Sequence variants of a minibinder against a calponin-homology domain protein

The target was a calponin-homology (CH) domain-containing protein, represented by this sequence: MRVHKISNVNKALHYITSKGVKLVSIGAEEIVDGNAKMTLGMIWTIILRFAIQDISVEETSAKEGLLLWCQRKTAPYKNVNIQNFHISWKDGLGFCALIHRHRPELIDYGKLRKDDPMTNLNTAFDVAEKYLDIPKMLDAEDIVSTLRPDEKAIMTYVSCYYHAFSGKQKVQYHSVTTRPSQASRK

The starting design was a minibinder of 67 residues: MTREEAIERFNELMDKLALEEDPEIKILRGLAIQAFRQYEAAGDLKKMELLVTIMSVFVRMQEAKRQ

In silico complex, binder last:
């Protein structure tokens, strides 16, 4: 019965809201009526909260803390200027710089060109998947073709980098004197 | 991935989330199942794969917190 489904979804939405999660313009009827786009938006909203809830940088909000972390880590990189979680990431250099800053052996940053966002994005996505175990959550063509990429998707993806490179992770990402993947006597 | 591989992987992820007691995770699981069923009915393999990827990242995050 549709009315019972709406009632059950409303109970779930009220519970989530009571825990402080902001559910912008999402109604039980829209979910029950099979609006998959609205349902996916709510899924992203919930996942993002879990992805960033433990981020703590200088007593900032989780979002501001993640942004500050990105800015500090990419500060040495001339063509990277991270100001937000949308347009700033379109050329792909921010992702590459985050990887290179922590694992310089994985990306030849000097060969990257700001005017080739497809290569930059796919390089980062491939390296992150293969070496950091971060699944490809973003599509390079969608990022390049969209004037303002989805902020929640980018934040969630960037948070995976934060967690992979922050303090409690394995030591391989802060060792620069010996490359574990180089099994030769070099 | 194939349609059958996406369905199998999605079901594995939902089985893992079924073990979670957190009410917010239960709600997330229900929403994911609803969205996946709609993409499946529409034959939208790209969206099915996207949802599998998103949910796999979430499951990994939860597993890492417990490890």
């Amino acid at each position: 019965m549709r009315v019972h489904k709406i009632s059950n979804v409303n109970k779930a939405l009220h519970y989530i809201t009571s825990k402080g999660v902001k559910l912008v313009s999402i109604g039980a009827e829209e979910i029950v009526d099979g609006n998959a786009k609205m349902t996916l938006g709510m899924i992203w909203t919930i996942i993002l909260r879990f992805a960033i809830q433990d981020i703590s940088v200088e007593e900032t909000s989780a979002k501001e803390g993640l942004l500050l972390w990105c800015q500090r880590k990419t500060a040495p990189y001339k063509n990277v200027n991270i100001q937000n979680f949308h347009i700033s990431w379109k050329d792909g250099l921010g992702f590459c710089a985050l990887i290179h800053r922590h694992r310089p052996e994985l990306i030849d940053y000097g060969k990257l060109r700001k005017d080739d966002p497809m290569t930059n994005l796919n390089t980062a996505f491939d390296v992150a998947e293969k070496y950091l175990d971060i699944p490809k959550m973003l599509d390079a063509e969608d990022i390049v073709s969209t004037l303002r990429p989805d902020e929640k998707a980018i934040m969630t993806y960037v948070s995976c980098y934060y967690h992979a490179f922050s303090g409690k992770q394995k030591v391989q990402y802060h060792s620069v004197t010996t490359r574990p993947s180089q099994a030769s006597r070099k | 991935m194939t349609r059958e591989e996406a369905i199998e992987r999605f079901n594995e992820l939902m089985d893992k989330l079924a073990l979670e007691e957190d009410p917010e995770i239960k709600i997330l699981r229900g929403l994911a199942i609803q969205a996946f069923r709609q993409y499946e009915a529409a034959g939208d393999l790209k969206k099915m794969e996207l949802l599998v990827t998103i949910m796999s990242v979430f499951v990994r995050m939860q597993e890492a917190k417990r490890q």

The site centred on a hydrophobic helical surface of the target that included Leu40, Ile43, Trp44, Ile47 and Phe50. Beside it ran a loop, from Asp133 to Asp139, that mixed acidic side chains with the nonpolar Pro135 and Met137. The binder's second helix lay along the helical surface, and its third helix spanned that surface and the loop.

All structures and binding outcomes described here were computed, and none was measured. Each variant added one mutation to the incumbent, the best design up to that point, and was compared with it.

The mutation p.Asp22Ser, in the binder loop leading into helix 2, scored far below the starting design. Asp22 had only grazed the target's Phe50, and the serine variant could not be placed on the target with confidence, so contacts did not explain the drop. An aspartate just ahead of a helix can cap it and complement its dipole, and serine may have filled that role less well.

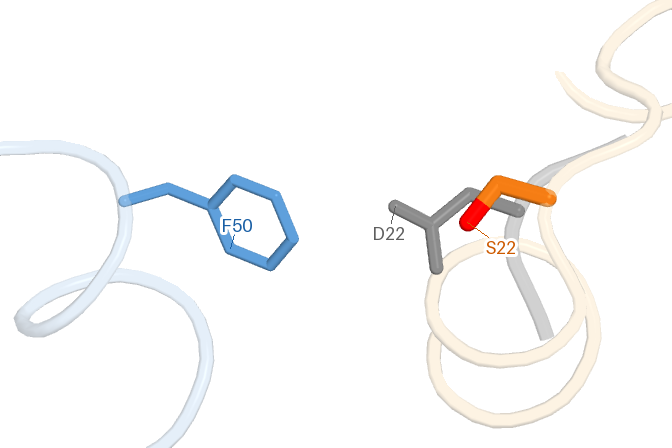
The site of p.Asp22Ser, with the old side chain in gray, the new one in orange and the target's Phe50 in blue. These views use one predicted model apiece and draw its polar contacts as dashes; some don't hold up in repeat predictions, and the text doesn't count them.

In helix 3, p.Leu50Arg gave a better predicted binder and became the incumbent. The leucine had made only marginal contact with the target's Leu40 and Met137, whereas the arginine formed salt bridges with its Asp139 and Asp142. Elsewhere, binder Lys46 gained a salt bridge to target Glu141, and some packing contacts came and went. A long, positively charged side chain probably suited this acidic edge of the site.

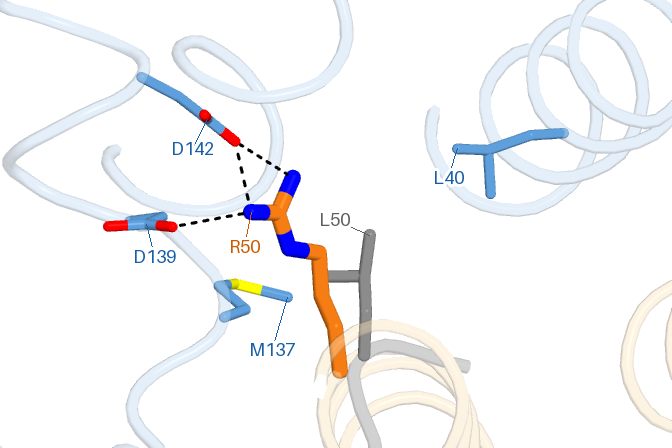
The mutation p.Leu50Arg beside target residues Leu40, Met137, Asp139 and Asp142.

Back in the loop, p.Asp22Trp scored below the incumbent. The aspartate had brushed the target's Tyr15 and Phe50, but tryptophan, for all its size, found no lasting partner, and binder Lys46 lost its bridge to target Glu141. With both a small and a large replacement faring poorly, the value of Asp22 seemed to lie in its charge or in shaping the binder itself.

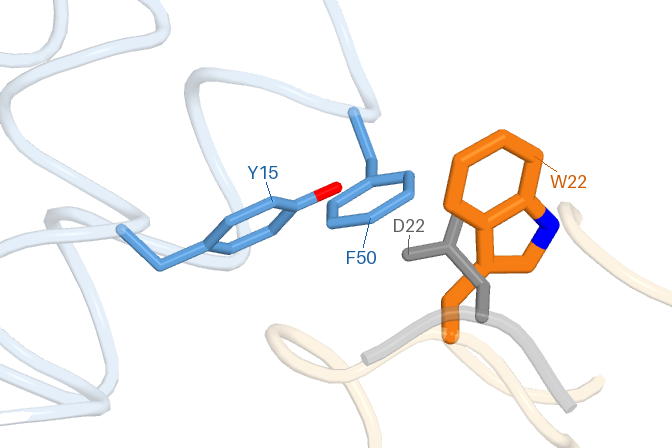
A view of p.Asp22Trp with the target's Tyr15 and Phe50.

The variant carrying p.Leu28Ile, in helix 2, was expected to be a much weaker binder. Leu28 had nestled against the target's Ile43, Ile46 and Ile47, and with isoleucine no reliable binding arrangement emerged. The two residues are isomers, but isoleucine branches next to the backbone and is less favorable in a helix. This patch apparently demanded a particular shape as well as hydrophobicity.

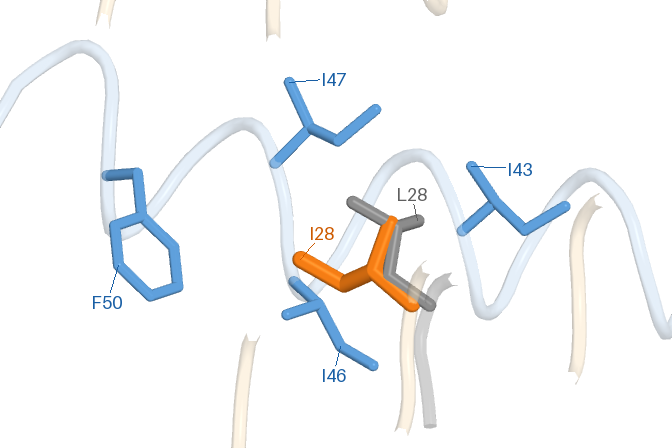
The mutation p.Leu28Ile among target residues Ile43, Ile46, Ile47 and Phe50.

Near the start of the same helix, p.Ile25His produced a far poorer predicted binder. Ile25 had rested on the target's Phe50, while histidine held no consistent contact. Farther away, binder Arg60 lost its hydrogen bond to the backbone of target Asp133. The polar imidazole was presumably a poor substitute for an aliphatic cover over the phenyl ring.

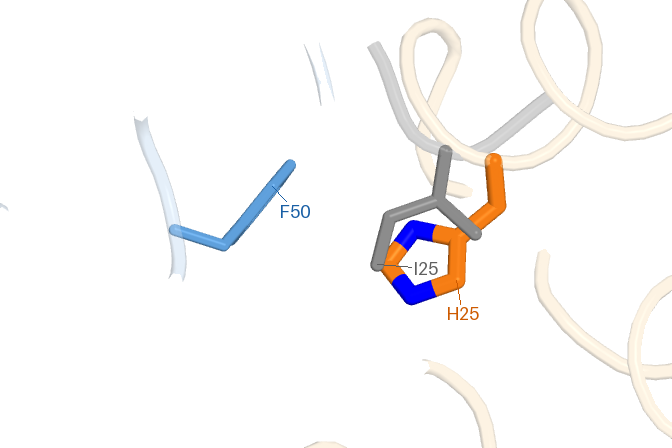
A close-up of p.Ile25His and the target's Phe50.

With p.Gln38Asn, toward the other end of helix 2, the design scored about level with the incumbent, which was retained. Glutamine had lain against the target's Gly34 and Ala36 and hydrogen-bonded to the Gly34 backbone. The shorter asparagine scarcely reached Gly34, and salt bridges from binder Lys46 and Arg50 to target Glu141 and Asp139, respectively, also disappeared. Contacts seen in a model can thus be lost with little predicted cost.

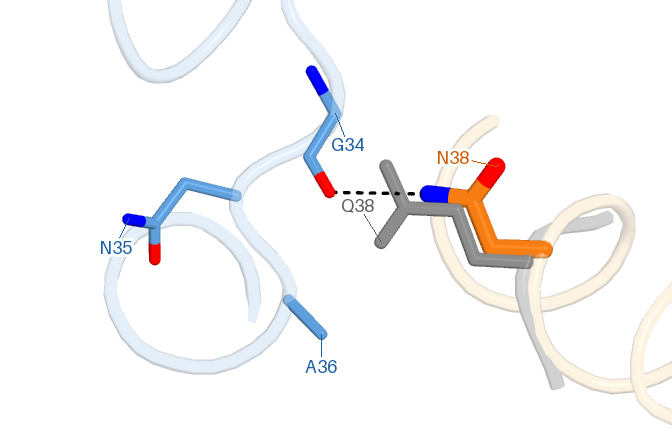
The site of p.Gln38Asn, with target residues Gly34, Asn35 and Ala36.

One helical turn earlier, p.Gln34Leu left predicted binding essentially unchanged and was not adopted. Gln34 had packed against the target's Ile31 and hydrogen-bonded to its backbone, whereas leucine only skimmed that residue. Binder Tyr39 gained contact with target Ala36, while binder Gln38 lost its hydrogen bond. The polar contacts along this rim appeared to be dispensable.

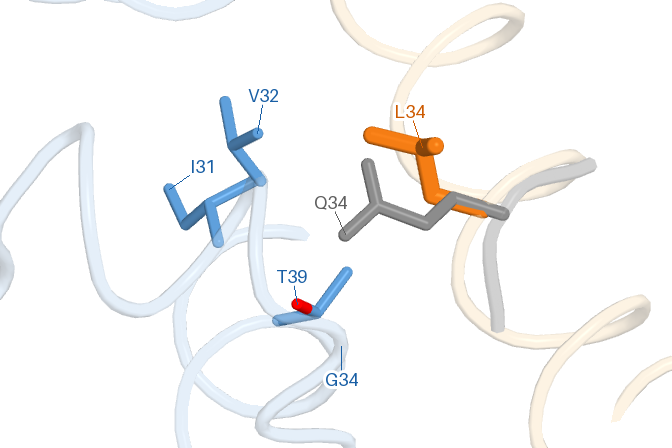
The mutation p.Gln34Leu near the target's Ile31, Val32, Gly34 and Thr39.

The helix 3 mutation p.Ile54Met scored far below the incumbent. Isoleucine had sat against the target's Trp44, and methionine kept that contact while also reaching Ile47. However, binder Lys46 and Arg50 lost bridges to target Glu141 and Asp139, and binder Thr53 left target Lys136. The same losses had been harmless with p.Gln38Asn, so they did not account for the result. Perhaps the compact, branched isoleucine supported the tryptophan better than a flexible chain could.

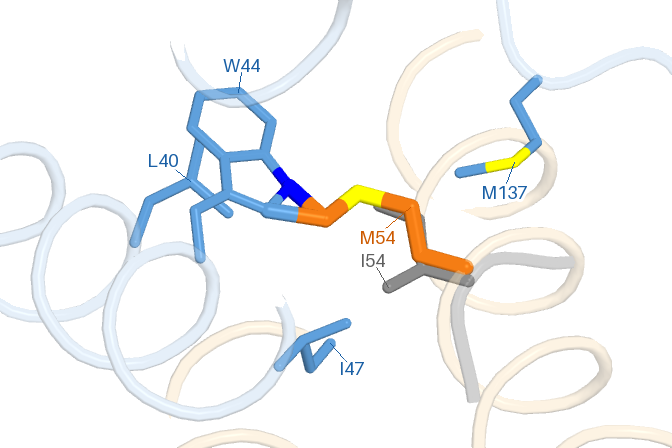
A view of p.Ile54Met with target residues Leu40, Trp44, Ile47 and Met137.

Introducing p.Ala35Leu into helix 2 gave a design expected to be a stronger binder. Alanine had barely reached the target's Thr39 and Ile43. Leucine packed against both, and against Ala36 and Leu40 as well, most likely filling hydrophobic space that the methyl group had left open. This variant became the incumbent, carrying Leu35 together with Arg50.

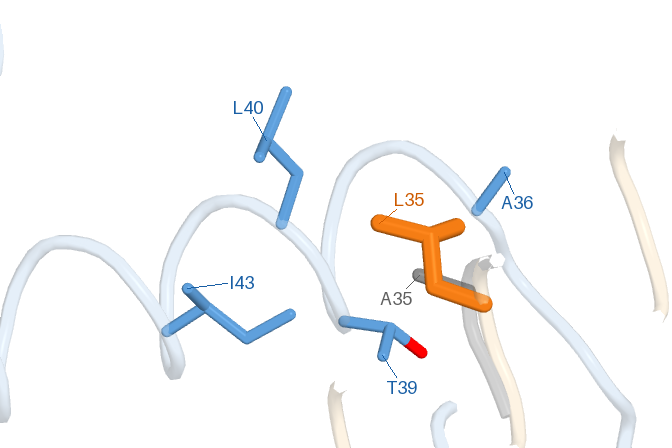
The mutation p.Ala35Leu facing the target's Ala36, Thr39, Leu40 and Ile43.

In helix 3, p.Arg50Ile made a far poorer predicted binder. In the incumbent, the arginine had leaned on the target's Asp139 and formed a salt bridge with it, while the isoleucine variant yielded no trustworthy model of the complex. A short hydrocarbon side chain can neither pair with a carboxylate nor donate a hydrogen bond, which plausibly mattered beside this loop.

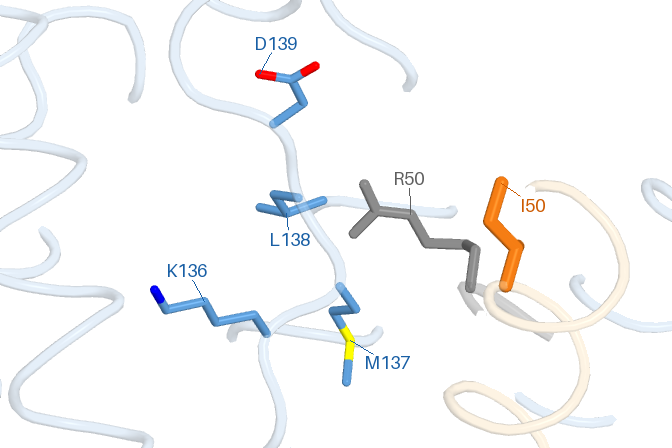
The site of p.Arg50Ile, with the target loop from Lys136 to Asp139.

Farther along that helix, p.Arg60Tyr also scored far below the incumbent. Arg60 had held the target's Asp133 through a salt bridge and a backbone hydrogen bond, and had lain against Pro135. Tyrosine instead met the target's Tyr173 and His174, and binder Val57 picked up Tyr173 too. The new packing evidently could not make up for the charged anchor on the loop.

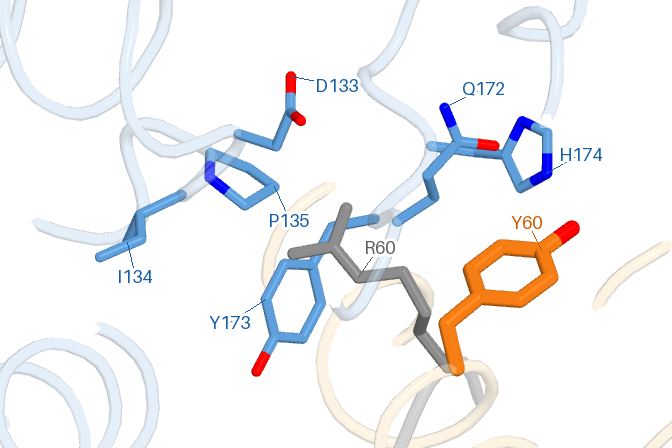
The mutation p.Arg60Tyr with target residues Asp133 to Pro135 and Gln172 to His174.

The variant with p.Leu51Ser, also in helix 3, was expected to be a weaker binder. Leu51 had made only glancing contact with the target's Ile43, and serine made none that persisted. So small a change at the interface explained little. The leucine may have helped to hold the binder's own helices together, a task ill suited to a small polar residue.

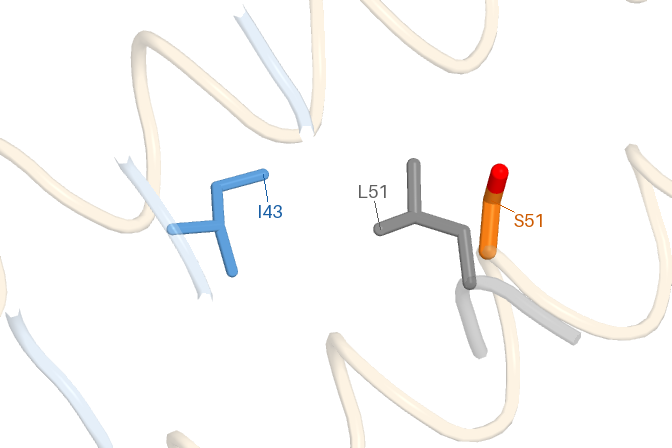
A close-up of p.Leu51Ser and the target's Ile43.

The mutation p.Arg50Leu, which restored the starting residue, scored far below the incumbent. It removed the side chain that had paired with the target's Asp139, and the complex could no longer be modelled with confidence. Leucine is comfortable in helices, so the earlier isoleucine result probably reflected the loss of arginine more than an awkward shape. Even with Leu35 present, the binder appeared to need this polar link.

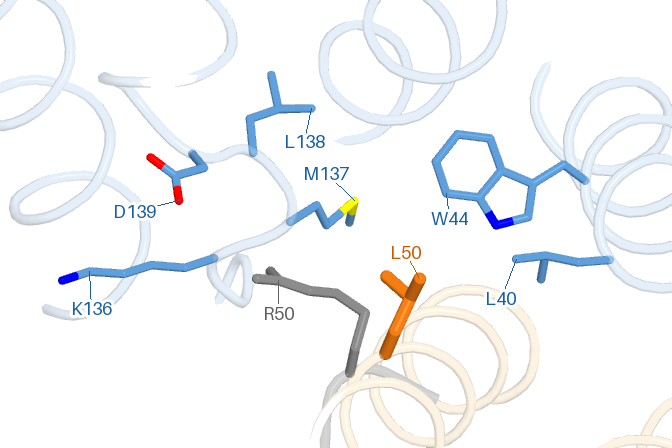
A view of p.Arg50Leu with the target's Leu40, Trp44 and Lys136 to Asp139.

Midway along helix 3, p.Thr53Asn scored above the incumbent and took its place. Threonine had packed against the target's Pro135. Asparagine preserved that contact, extended it to Lys136 and formed a hydrogen bond with the Lys136 backbone, while binder Arg50 settled against target Met137 and Leu138. Loops often leave backbone groups free for pairing, and the amide seemed to have the reach to use one.

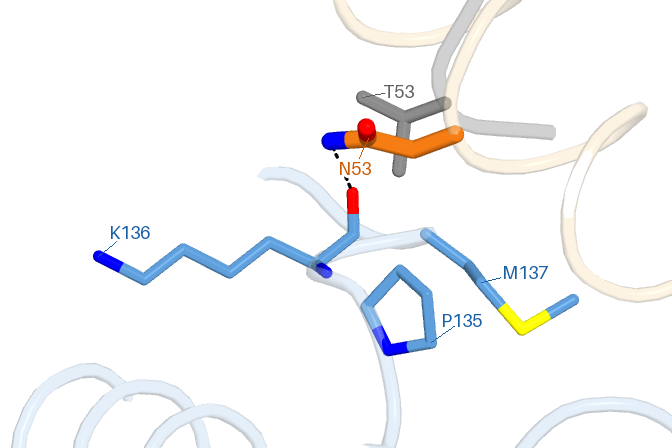
The mutation p.Thr53Asn beside target residues Pro135, Lys136 and Met137.

A turn farther on, p.Ser56Phe was neither a better nor a poorer predicted binder, so the incumbent stood. Phenylalanine packed against the target's Pro135, which serine had hardly touched. Binder Ile27 gained contact with target Tyr15, but binder Lys46 lost its salt bridge to target Asp139. These changes may have cancelled out, or extra cover on the proline may simply have been worth little.

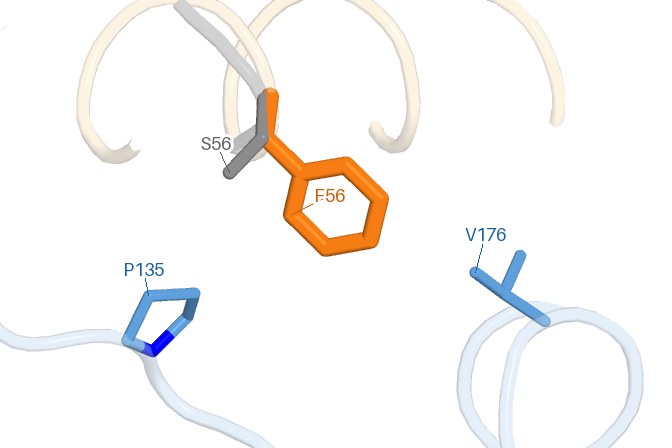
The site of p.Ser56Phe, with the target's Pro135 and Val176.

Near the end of helix 3, p.Lys65Leu scored about the same as the incumbent and was not carried forward. Lysine had grazed the target's Phe50 and Gln53, and leucine grazed only Gln53. The position was probably too peripheral for the trade of charge for hydrophobicity to matter.

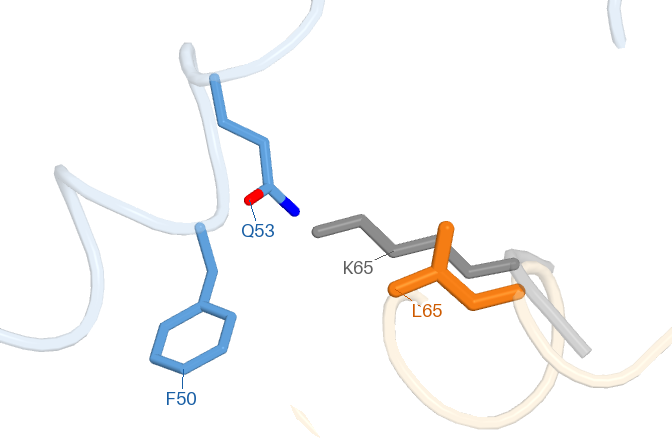
The mutation p.Lys65Leu near target residues Phe50 and Gln53.

At the binder's C terminus, p.Gln67Asn made no appreciable difference to predicted binding, and the incumbent stayed. Neither amide kept a stable contact with the target, as might be expected of a loose chain end.

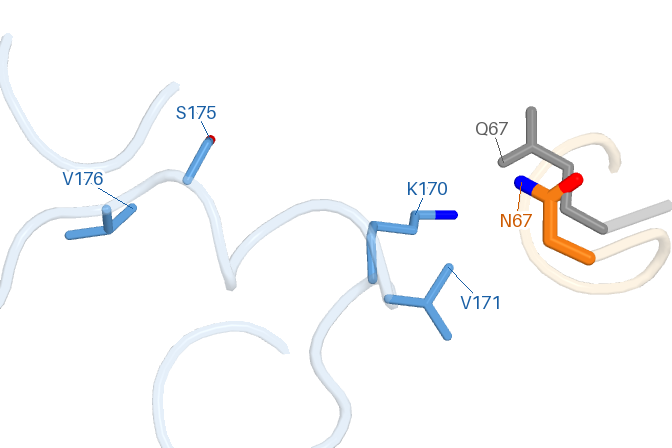
A view of p.Gln67Asn with the target's Lys170, Val171, Ser175 and Val176.

The best design overall was p.Ala35Leu + p.Leu50Arg + p.Thr53Asn. It was a far better predicted binder than the starting design, and its interface was modelled with confidence.

Its sequence was: MTREEAIERFNELMDKLALEEDPEIKILRGLAIQLFRQYEAAGDLKKMERLVNIMSVFVRMQEAKRQ

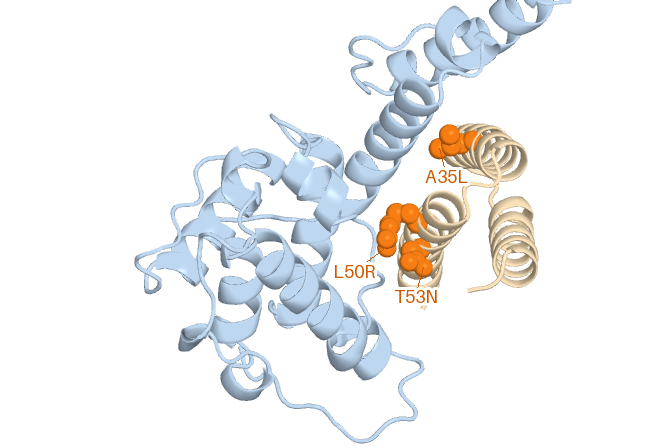
The whole final complex, with the target in pale blue, the binder in pale orange and the side chains from p.Ala35Leu + p.Leu50Arg + p.Thr53Asn as orange spheres.

Against this target's helical surface, the predictions favored aliphatic side chains of closely matched shape. These were binder Ile25 on target Phe50, binder Leu28 on target Ile43, Ile46 and Ile47, binder Leu35 among target Ala36, Thr39, Leu40 and Ile43, and binder Ile54 on target Trp44. The binder's Ile27, Leu31, Val57, Phe58 and Met61 extended the modelled hydrophobic interface, though none of them was varied.

Along the target's acidic loop, the predictions favored positive charge and hydrogen bonding, supplied by arginine at binder positions 50 and 60 and asparagine at 53. In the final model, binder Arg60 held target Asp133, binder Arg50 and Asn53 bonded to the backbone of target Lys136, and the salt bridges to target Asp139 and Glu141 came from binder Lys46. Because Arg50 changed partners between models, its reach and polarity probably mattered more than any single bridge.

The predictions also favored keeping the binder's Asp22 and Leu51, despite their scant contact with the target, and were indifferent to the mutations tried at binder positions 34, 38, 56, 65 and 67. They argued against replacing either of those arginines with a nonpolar or aromatic residue, against a polar ring at position 25, and against assuming that one hydrophobic side chain could stand in for another at positions 28 and 54.